The target is a VOC domain-containing protein: MSVTLEQIAVDCSDVLALATFWANVLETEVEAGSNEYAATVQRTAGGPAMMFLKVPEQPSGTKNRLHFDLASTDWAAEVDRLVSLGAKRHGEFTEYGVHWVTLTDPEGNVFDLAEAH

The starting binder is an antibody Fv: VH: EVQLVESGGGLVQPGGSLRLSCAASGFEFEFFGMNWVRQAPGKGLEWVGEIRQTSRGGTTHYAESVKGRFTISRDDSKNSLYLQMNSLKTEDTAVYYCARPPAKLYVDDELIPGDFPWGQGTTVTVSS VL: DIVMTQTPLSLSVTPGQPASISCKSSQSLLHSNGDTYLNWVLQKPGQSPQRLIYEASNRDSGVPDRFSGSGSGTDFTLKISRVEAEDVGVYYCMQNLKGLTFGQGTKLEIK

Predicted complex (target, then binder):
Amino acid sequence: MSVTLEQIAVDCSDVLALATFWANVLETEVEAGSNEYAATVQRTAGGPAMMFLKVPEQPSGTKNRLHFDLASTDWAAEVDRLVSLGAKRHGEFTEYGVHWVTLTDPEGNVFDLAEAH
Amino acid sequence: EVQLVESGGGLVQPGGSLRLSCAASGFEFEFFGMNWVRQAPGKGLEWVGEIRQTSRGGTTHYAESVKGRFTISRDDSKNSLYLQMNSLKTEDTAVYYCARPPAKLYVDDELIPGDFPWGQGTTVTVSS
Amino acid sequence: DIVMTQTPLSLSVTPGQPASISCKSSQSLLHSNGDTYLNWVLQKPGQSPQRLIYEASNRDSGVPDRFSGSGSGTDFTLKISRVEAEDVGVYYCMQNLKGLTFGQGTKLEIK
């Protein structure tokens, strides 16, 4: 059997707030039994589960070495929805046929939302 | 506020090598692809190549005239863009500019057209 | 590759008179997002290039309203309604849909 990517863990400061944000973004649920020290956002057909783990360290201020790329066929409406959930927009780009916006989550993690067709 | 400063130009013999640097400040360098553009004495602007955002694979594209001889790289931790020039020819003599391509920026939650910033250029002279 | 072709390559204008520069691209610069990836850039003598017009028709901040851009798809025009002495330099059209590609440049001189 081949390996599968089941879960991505994210260190954070406010576990339940960040888990709730990503659960809402991905239109799924925070698992029962989650608490202020560890929370899991249930996987969707589009990707692995996410786990959020409380750590005392603040973000380093340098770029993360992993970067999430999201896509939607209803791009404009989804950008607005993500902002309403607590994302912050930084720039809109169109390069080599790809149209996307760069955002940060409530803890400053950078991700992109690209227009899918 | 946005600044791009090129350095590393100089006199070099044909067949030689030279490495140019571009120091960026005043913006989130990692969010942008970056370009090198050159201008030979008395000639027009010529695109040399680009490097895309690291989040987009950091891929490079080159003008045919430099392909295989020039390499563009970036170090996002130092806000720096580089151009490694090998097997230099006299026709590579030019002022070399780094430039951030046009993009739209969100400022105070409003989408505005971004600048098209250029550096002041650094001069490369290839002659015997 | 997208080829940008400018005409004329040289233009000599009496102060106060209009000037017009044409630019053609080998491919449409209109993206499905509705934007047109055509820019006009001026390089004044001894200076770095600076953008005048973005998205075919929008003036950059600080650009006088005597400059106007028009066109769509593959055909574009830069107009200067009244040429002034400070307008001398080389004007380039530039696409930014796929990399950055410049026209040959149009040298504007005062006669």

Numbering is sequential along each chain; binder residues are marked heavy or light, and all others are the target's. The site centres on the strand from Lys88 to Glu95 and the loop bearing Tyr96, with Lys63, His67, Trp100 and Asp112 alongside. All structures and binding effects here are computed, and none has been tested experimentally. Each variant is compared with the baseline, the best design so far.

## Heavy 30, 33, 105 and light 99

With tryptophan in place of heavy Glu30, asparagine in place of heavy Gly33, and histidines in place of heavy Leu105 and light Gly99, does the antibody bind more or less avidly? Far less avidly, by prediction. Heavy Glu30 originally rests against Lys63, and the glycines lie beside Glu95 and Tyr96. Larger side chains may crowd these spots, but the variant yields no reliable structure to check.

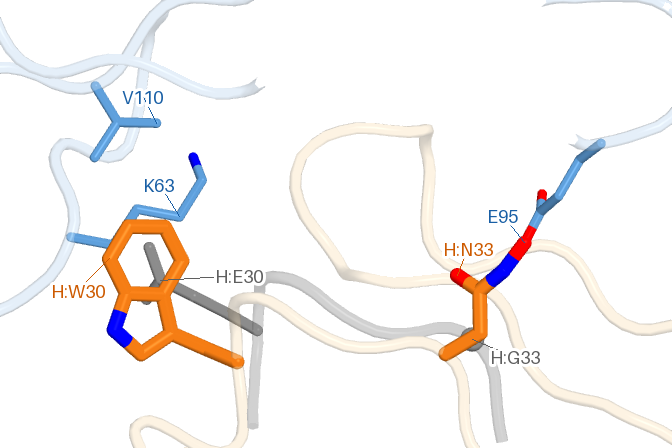
Tryptophan in place of heavy Glu30 and asparagine in place of heavy Gly33, with old side chains gray, new ones orange, and target Lys63, Glu95 and Val110 blue. These views use one predicted model apiece and draw its polar contacts as dashes; the text follows the consensus of the predictions, so the two can differ.

## Heavy 111

Does histidine in place of heavy Leu111 help or hurt? It hurts predicted binding. The leucine lies against Glu92; where the more polar histidine sits is uncertain, so the cause stays open.

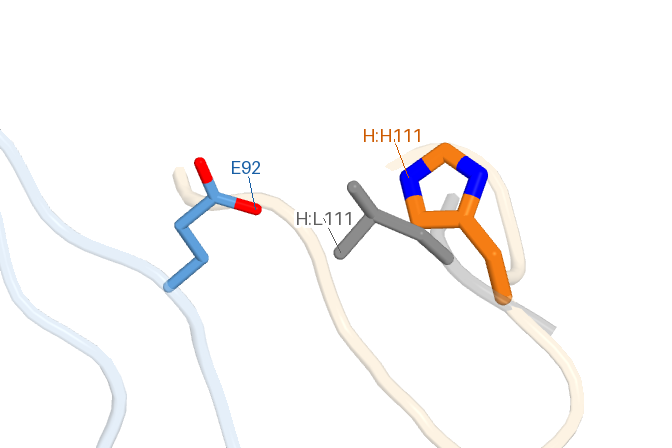
Histidine in place of heavy Leu111, beside target Glu92.

## Heavy 31, 53, 55 and 56

Could serine, phenylalanine, tryptophan and isoleucine in place of heavy Phe31, Gln53, Ser55 and Arg56, respectively, boost avidity? No, predicted binding falls sharply, and no dependable complex emerges. The substitutions remove a ring covering His90, Thr102 and Val110, a hydrogen-bond partner for Glu95, a small neighbour of His67 and a charge paired with Asp112. Any of these could matter.

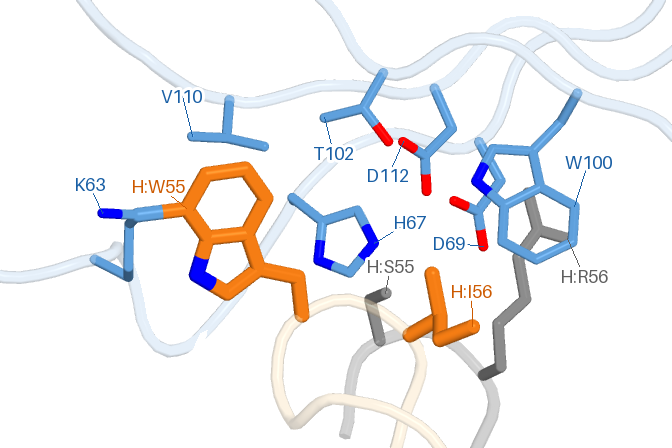
Tryptophan and isoleucine in place of heavy Ser55 and Arg56, near target His67, Trp100 and Asp112.

## Heavy 106

How does phenylalanine in place of heavy Tyr106 affect recognition? Modelled recognition suffers, and the binder's placement becomes unclear. The tyrosine lies along Arg89, His90 and Gly91, bonding backbone to backbone with His90. Only its hydroxyl is removed, so these contacts do not explain the loss.

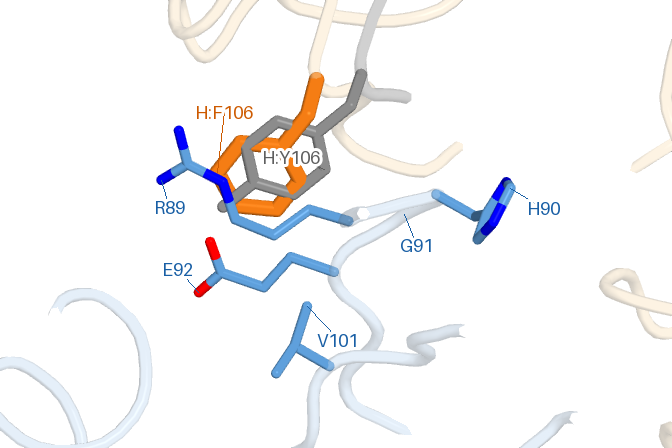
Phenylalanine in place of heavy Tyr106, along target Arg89 to Glu92.

## Heavy 54

Would we regret ordering serine in place of heavy Thr54? Not really; predicted binding is about unchanged. Serine settles against Lys63, which threonine only grazes, while heavy Glu30 loses that contact and heavy Tyr106 reaches Val101. The trade looks even, and the starting design remains the baseline.

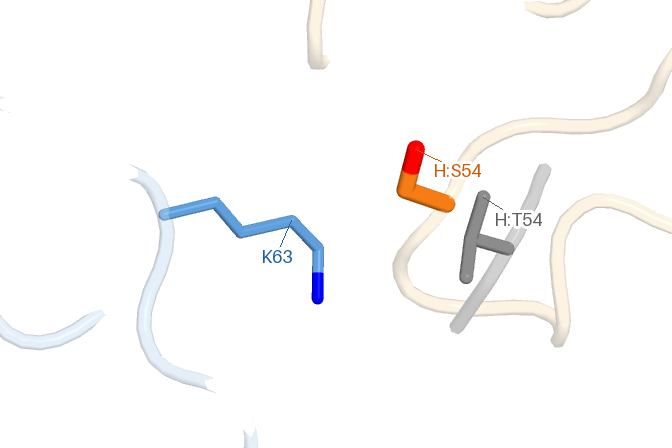
Serine in place of heavy Thr54, beside target Lys63.

## Heavy 33, 55, 56 and light 97

With histidine, threonine and valine in place of heavy Gly33, Ser55 and Arg56, and valine in place of light Leu97, is binding more or less avid? Far less, the prediction suggests, with no trustworthy arrangement to inspect. Valine cannot reproduce heavy Arg56's salt bridge to Asp112, although the changes beside Glu95, His67 and Tyr96 may also contribute.

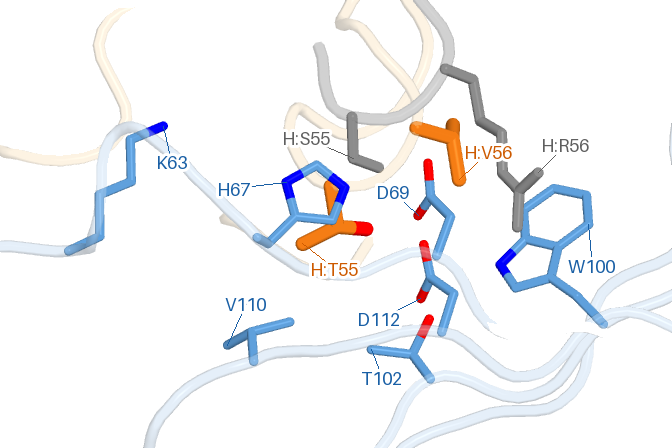
Threonine and valine in place of heavy Ser55 and Arg56, near target His67, Trp100 and Asp112.

## Light 98

Does tyrosine in place of light Lys98 help or hurt? It helps predicted binding, and this variant becomes the baseline. Both residues contact Tyr96, but an aromatic ring plausibly fits against another ring better than a flexible, charged chain does. Light His31 also gains a hydrogen bond to the Gly97 backbone.

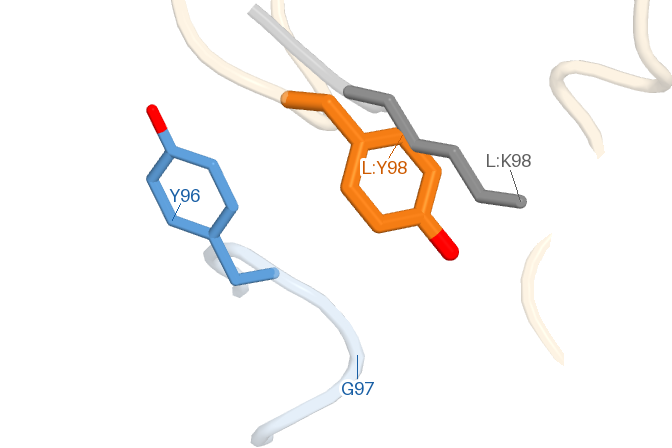
Tyrosine in place of light Lys98, beside target Tyr96 and Gly97.

## Heavy 50 and 106

Could lysine in place of heavy Glu50 and arginine in place of heavy Tyr106 boost avidity? No, binding is expected to drop steeply. The glutamate accepts a hydrogen bond from Tyr96, which charged lysine cannot do, and arginine would bring positive charge beside Arg89. Without a credible structure, both explanations remain inferences.

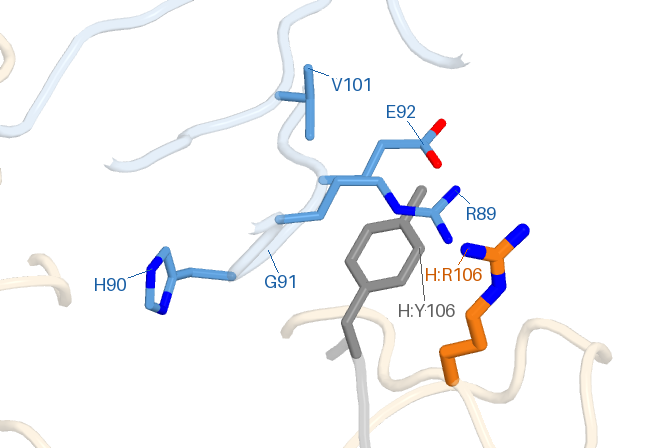
Arginine in place of heavy Tyr106, laid onto the earlier design's pose near target Arg89 to Glu92.

## Heavy 55, 105, 111 and light 31

What happens to recognition with aspartate, valine and histidine in place of heavy Ser55, Leu105 and Leu111, and leucine in place of light His31? Predicted recognition improves, and all four enter the baseline.

Heavy Asp55 hydrogen-bonds to His67 through its side chain, where serine uses its backbone, but sits near the like-charged Asp112. Heavy Val105, like the leucine, only brushes His90, and heavy His111 gives up Glu92. Light Leu31 still touches Gly97 but loses the hydrogen bond there and the Thr94 contact.

Elsewhere, gains include heavy Phe32 reaching Gly91 and heavy Asp109 bonding to the Arg89 backbone. No single substitution can take the credit, and heavy His111, unfavourable alone, is tolerated in this company.

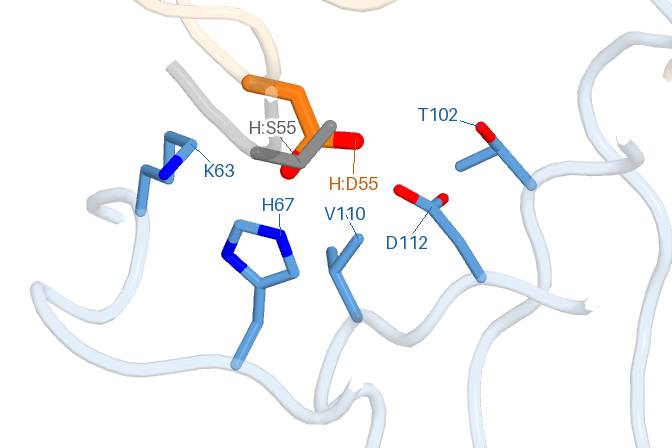
Aspartate in place of heavy Ser55, near target His67 and Asp112.

## Heavy 53

Would we regret ordering tyrosine in place of heavy Gln53? Probably; computed binding gets much worse. The glutamine hydrogen-bonds to Glu95, and a bulky ring may not fit the same space, though the variant cannot be placed with confidence.

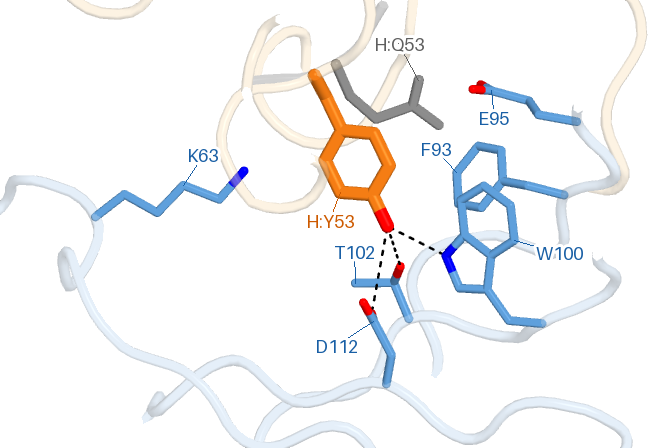
Tyrosine in place of heavy Gln53, near target Phe93, Glu95 and Trp100.

## Heavy 54 and 104

With serine in place of heavy Thr54 and glutamine in place of heavy Lys104, is binding more or less avid? Less avid, by prediction. Their contacts with Lys63 and Glu92 persist, while heavy Phe32 leaves Gly91. Losing positive charge near Glu92 may matter, but the pair does not isolate that effect.

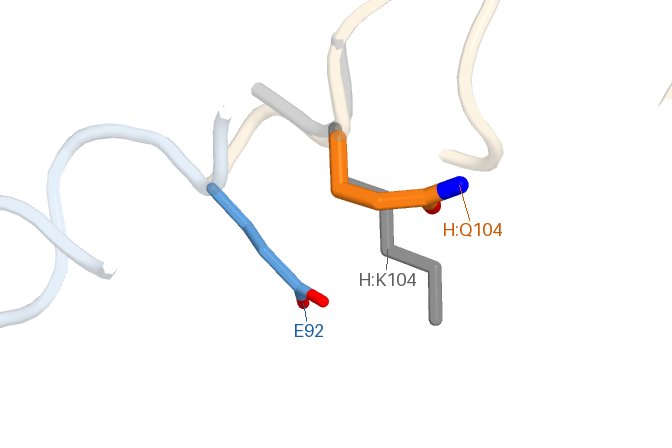
Glutamine in place of heavy Lys104, beside target Glu92.

## Heavy 54 and 101

Does serine in place of heavy Thr54, together with threonine in place of heavy Pro101, help or hurt? The pair helps predicted binding and joins the baseline. Serine keeps the Lys63 contact, and threonine meets Glu95 where proline has no lasting contact. Backbone hydrogen bonds form from heavy Asp109 to Arg89 and light Gly99 to Tyr96, while heavy Gln53 and light Tyr37 lose their bonds to Glu95 and Thr94. Since serine alone is neutral in the starting design, threonine is the likelier cause, though it is untested alone.

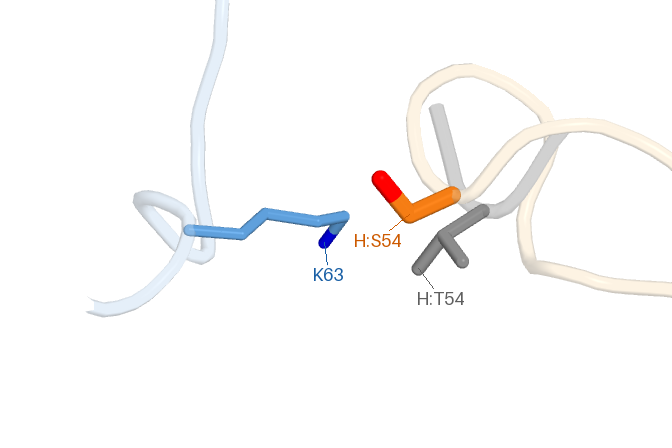
Serine in place of heavy Thr54, beside target Lys63.

## Heavy 55

Could arginine in place of heavy Asp55 boost avidity? No, predicted binding stays level, and aspartate remains. Arginine keeps the His67 hydrogen bond, adds packing against His67 and Val110, and forms a salt bridge with Asp112. However, heavy Ser54 loses Lys63 and light Gly99 loses its bond to Tyr96, perhaps cancelling the gain.

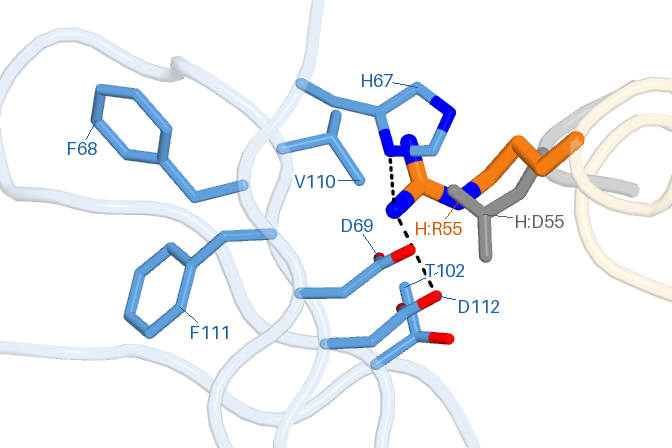
Arginine in place of heavy Asp55, near target His67, Val110 and Asp112.

## Heavy 50, 53, 56 and light 37

How does recognition respond to leucine, histidine and valine in place of heavy Glu50, Gln53 and Arg56, plus leucine in place of light Tyr37? It suffers greatly in the model. Nonpolar residues at heavy 50 and 56 forfeit the Tyr96 hydrogen bond and Asp112 salt bridge, and heavy Phe31 leaves His90, Thr102 and Val110. Light Leu37 still touches Thr94. New hydrogen bonds to Glu95, including one from the heavy His53 backbone, apparently cannot compensate.

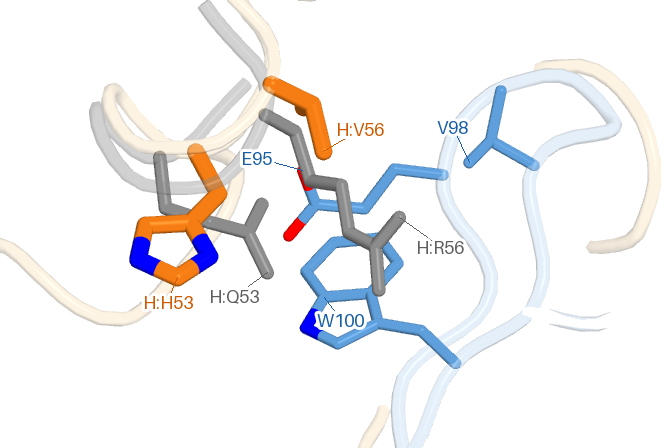
Valine and histidine in place of heavy Arg56 and Gln53, near target Glu95 and Trp100, with the old binder laid onto the new pose.

## Heavy 53 and 109

Would we regret ordering serine in place of heavy Gln53 and glycine in place of heavy Asp109? Probably; predicted binding worsens. The glutamine now only skims the target, and serine makes no stable contact. The aspartate touches Val83 and holds Arg89 through hydrogen bonds and a salt bridge, so its removal is plausibly the greater loss.

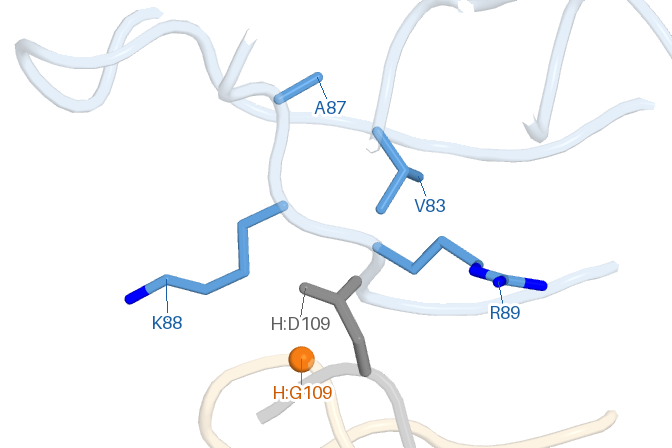
Glycine in place of heavy Asp109, near target Val83, Lys88 and Arg89.

## What does this target want?

The best design is predicted to bind far better than the start. It carries heavy Ser54, Asp55, Thr101, Val105 and His111, with light Leu31 and Tyr98: VH: EVQLVESGGGLVQPGGSLRLSCAASGFEFEFFGMNWVRQAPGKGLEWVGEIRQSDRGGTTHYAESVKGRFTISRDDSKNSLYLQMNSLKTEDTAVYYCARTPAKVYVDDEHIPGDFPWGQGTTVTVSS VL: DIVMTQTPLSLSVTPGQPASISCKSSQSLLLSNGDTYLNWVLQKPGQSPQRLIYEASNRDSGVPDRFSGSGSGTDFTLKISRVEAEDVGVYYCMQNLYGLTFGQGTKLEIK

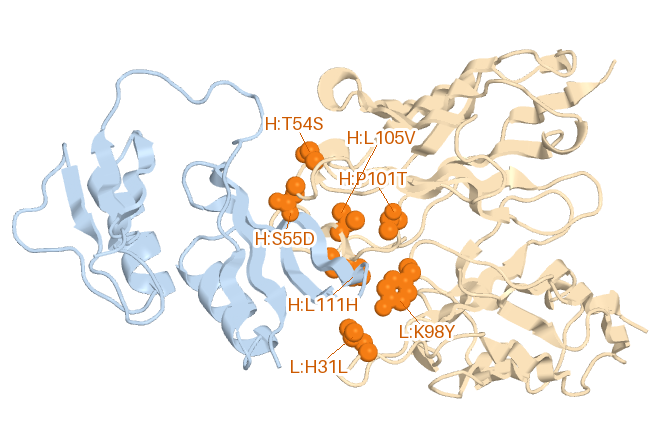
The final complex, with the target pale blue, the binder pale orange and side chains changed from the start as orange spheres.

The predictions favour surrounding Tyr96 with hydrogen-bond partners, at heavy Glu50, heavy His61 and the light Gly99 backbone, plus an aromatic ring at light 98. Along the strand, they favour backbone pairing by heavy Lys104 and Tyr106, an acid at heavy 109 facing Arg89, and heavy Arg52 and Thr101 beside Glu95. Heavy Phe31 and Phe32 supply aromatic packing, while heavy Arg56 both covers Trp100 and pairs with Asp112.

Heavy 54 accepts serine or threonine, and heavy 55 either aspartate or arginine. The predictions disfavour tyrosine at heavy 53 and phenylalanine at heavy 106. On the weaker evidence of combined substitutions, they also argue against enlarging heavy Gly33 or giving up the charged side chains of heavy Glu50, Arg56, Lys104 and Asp109.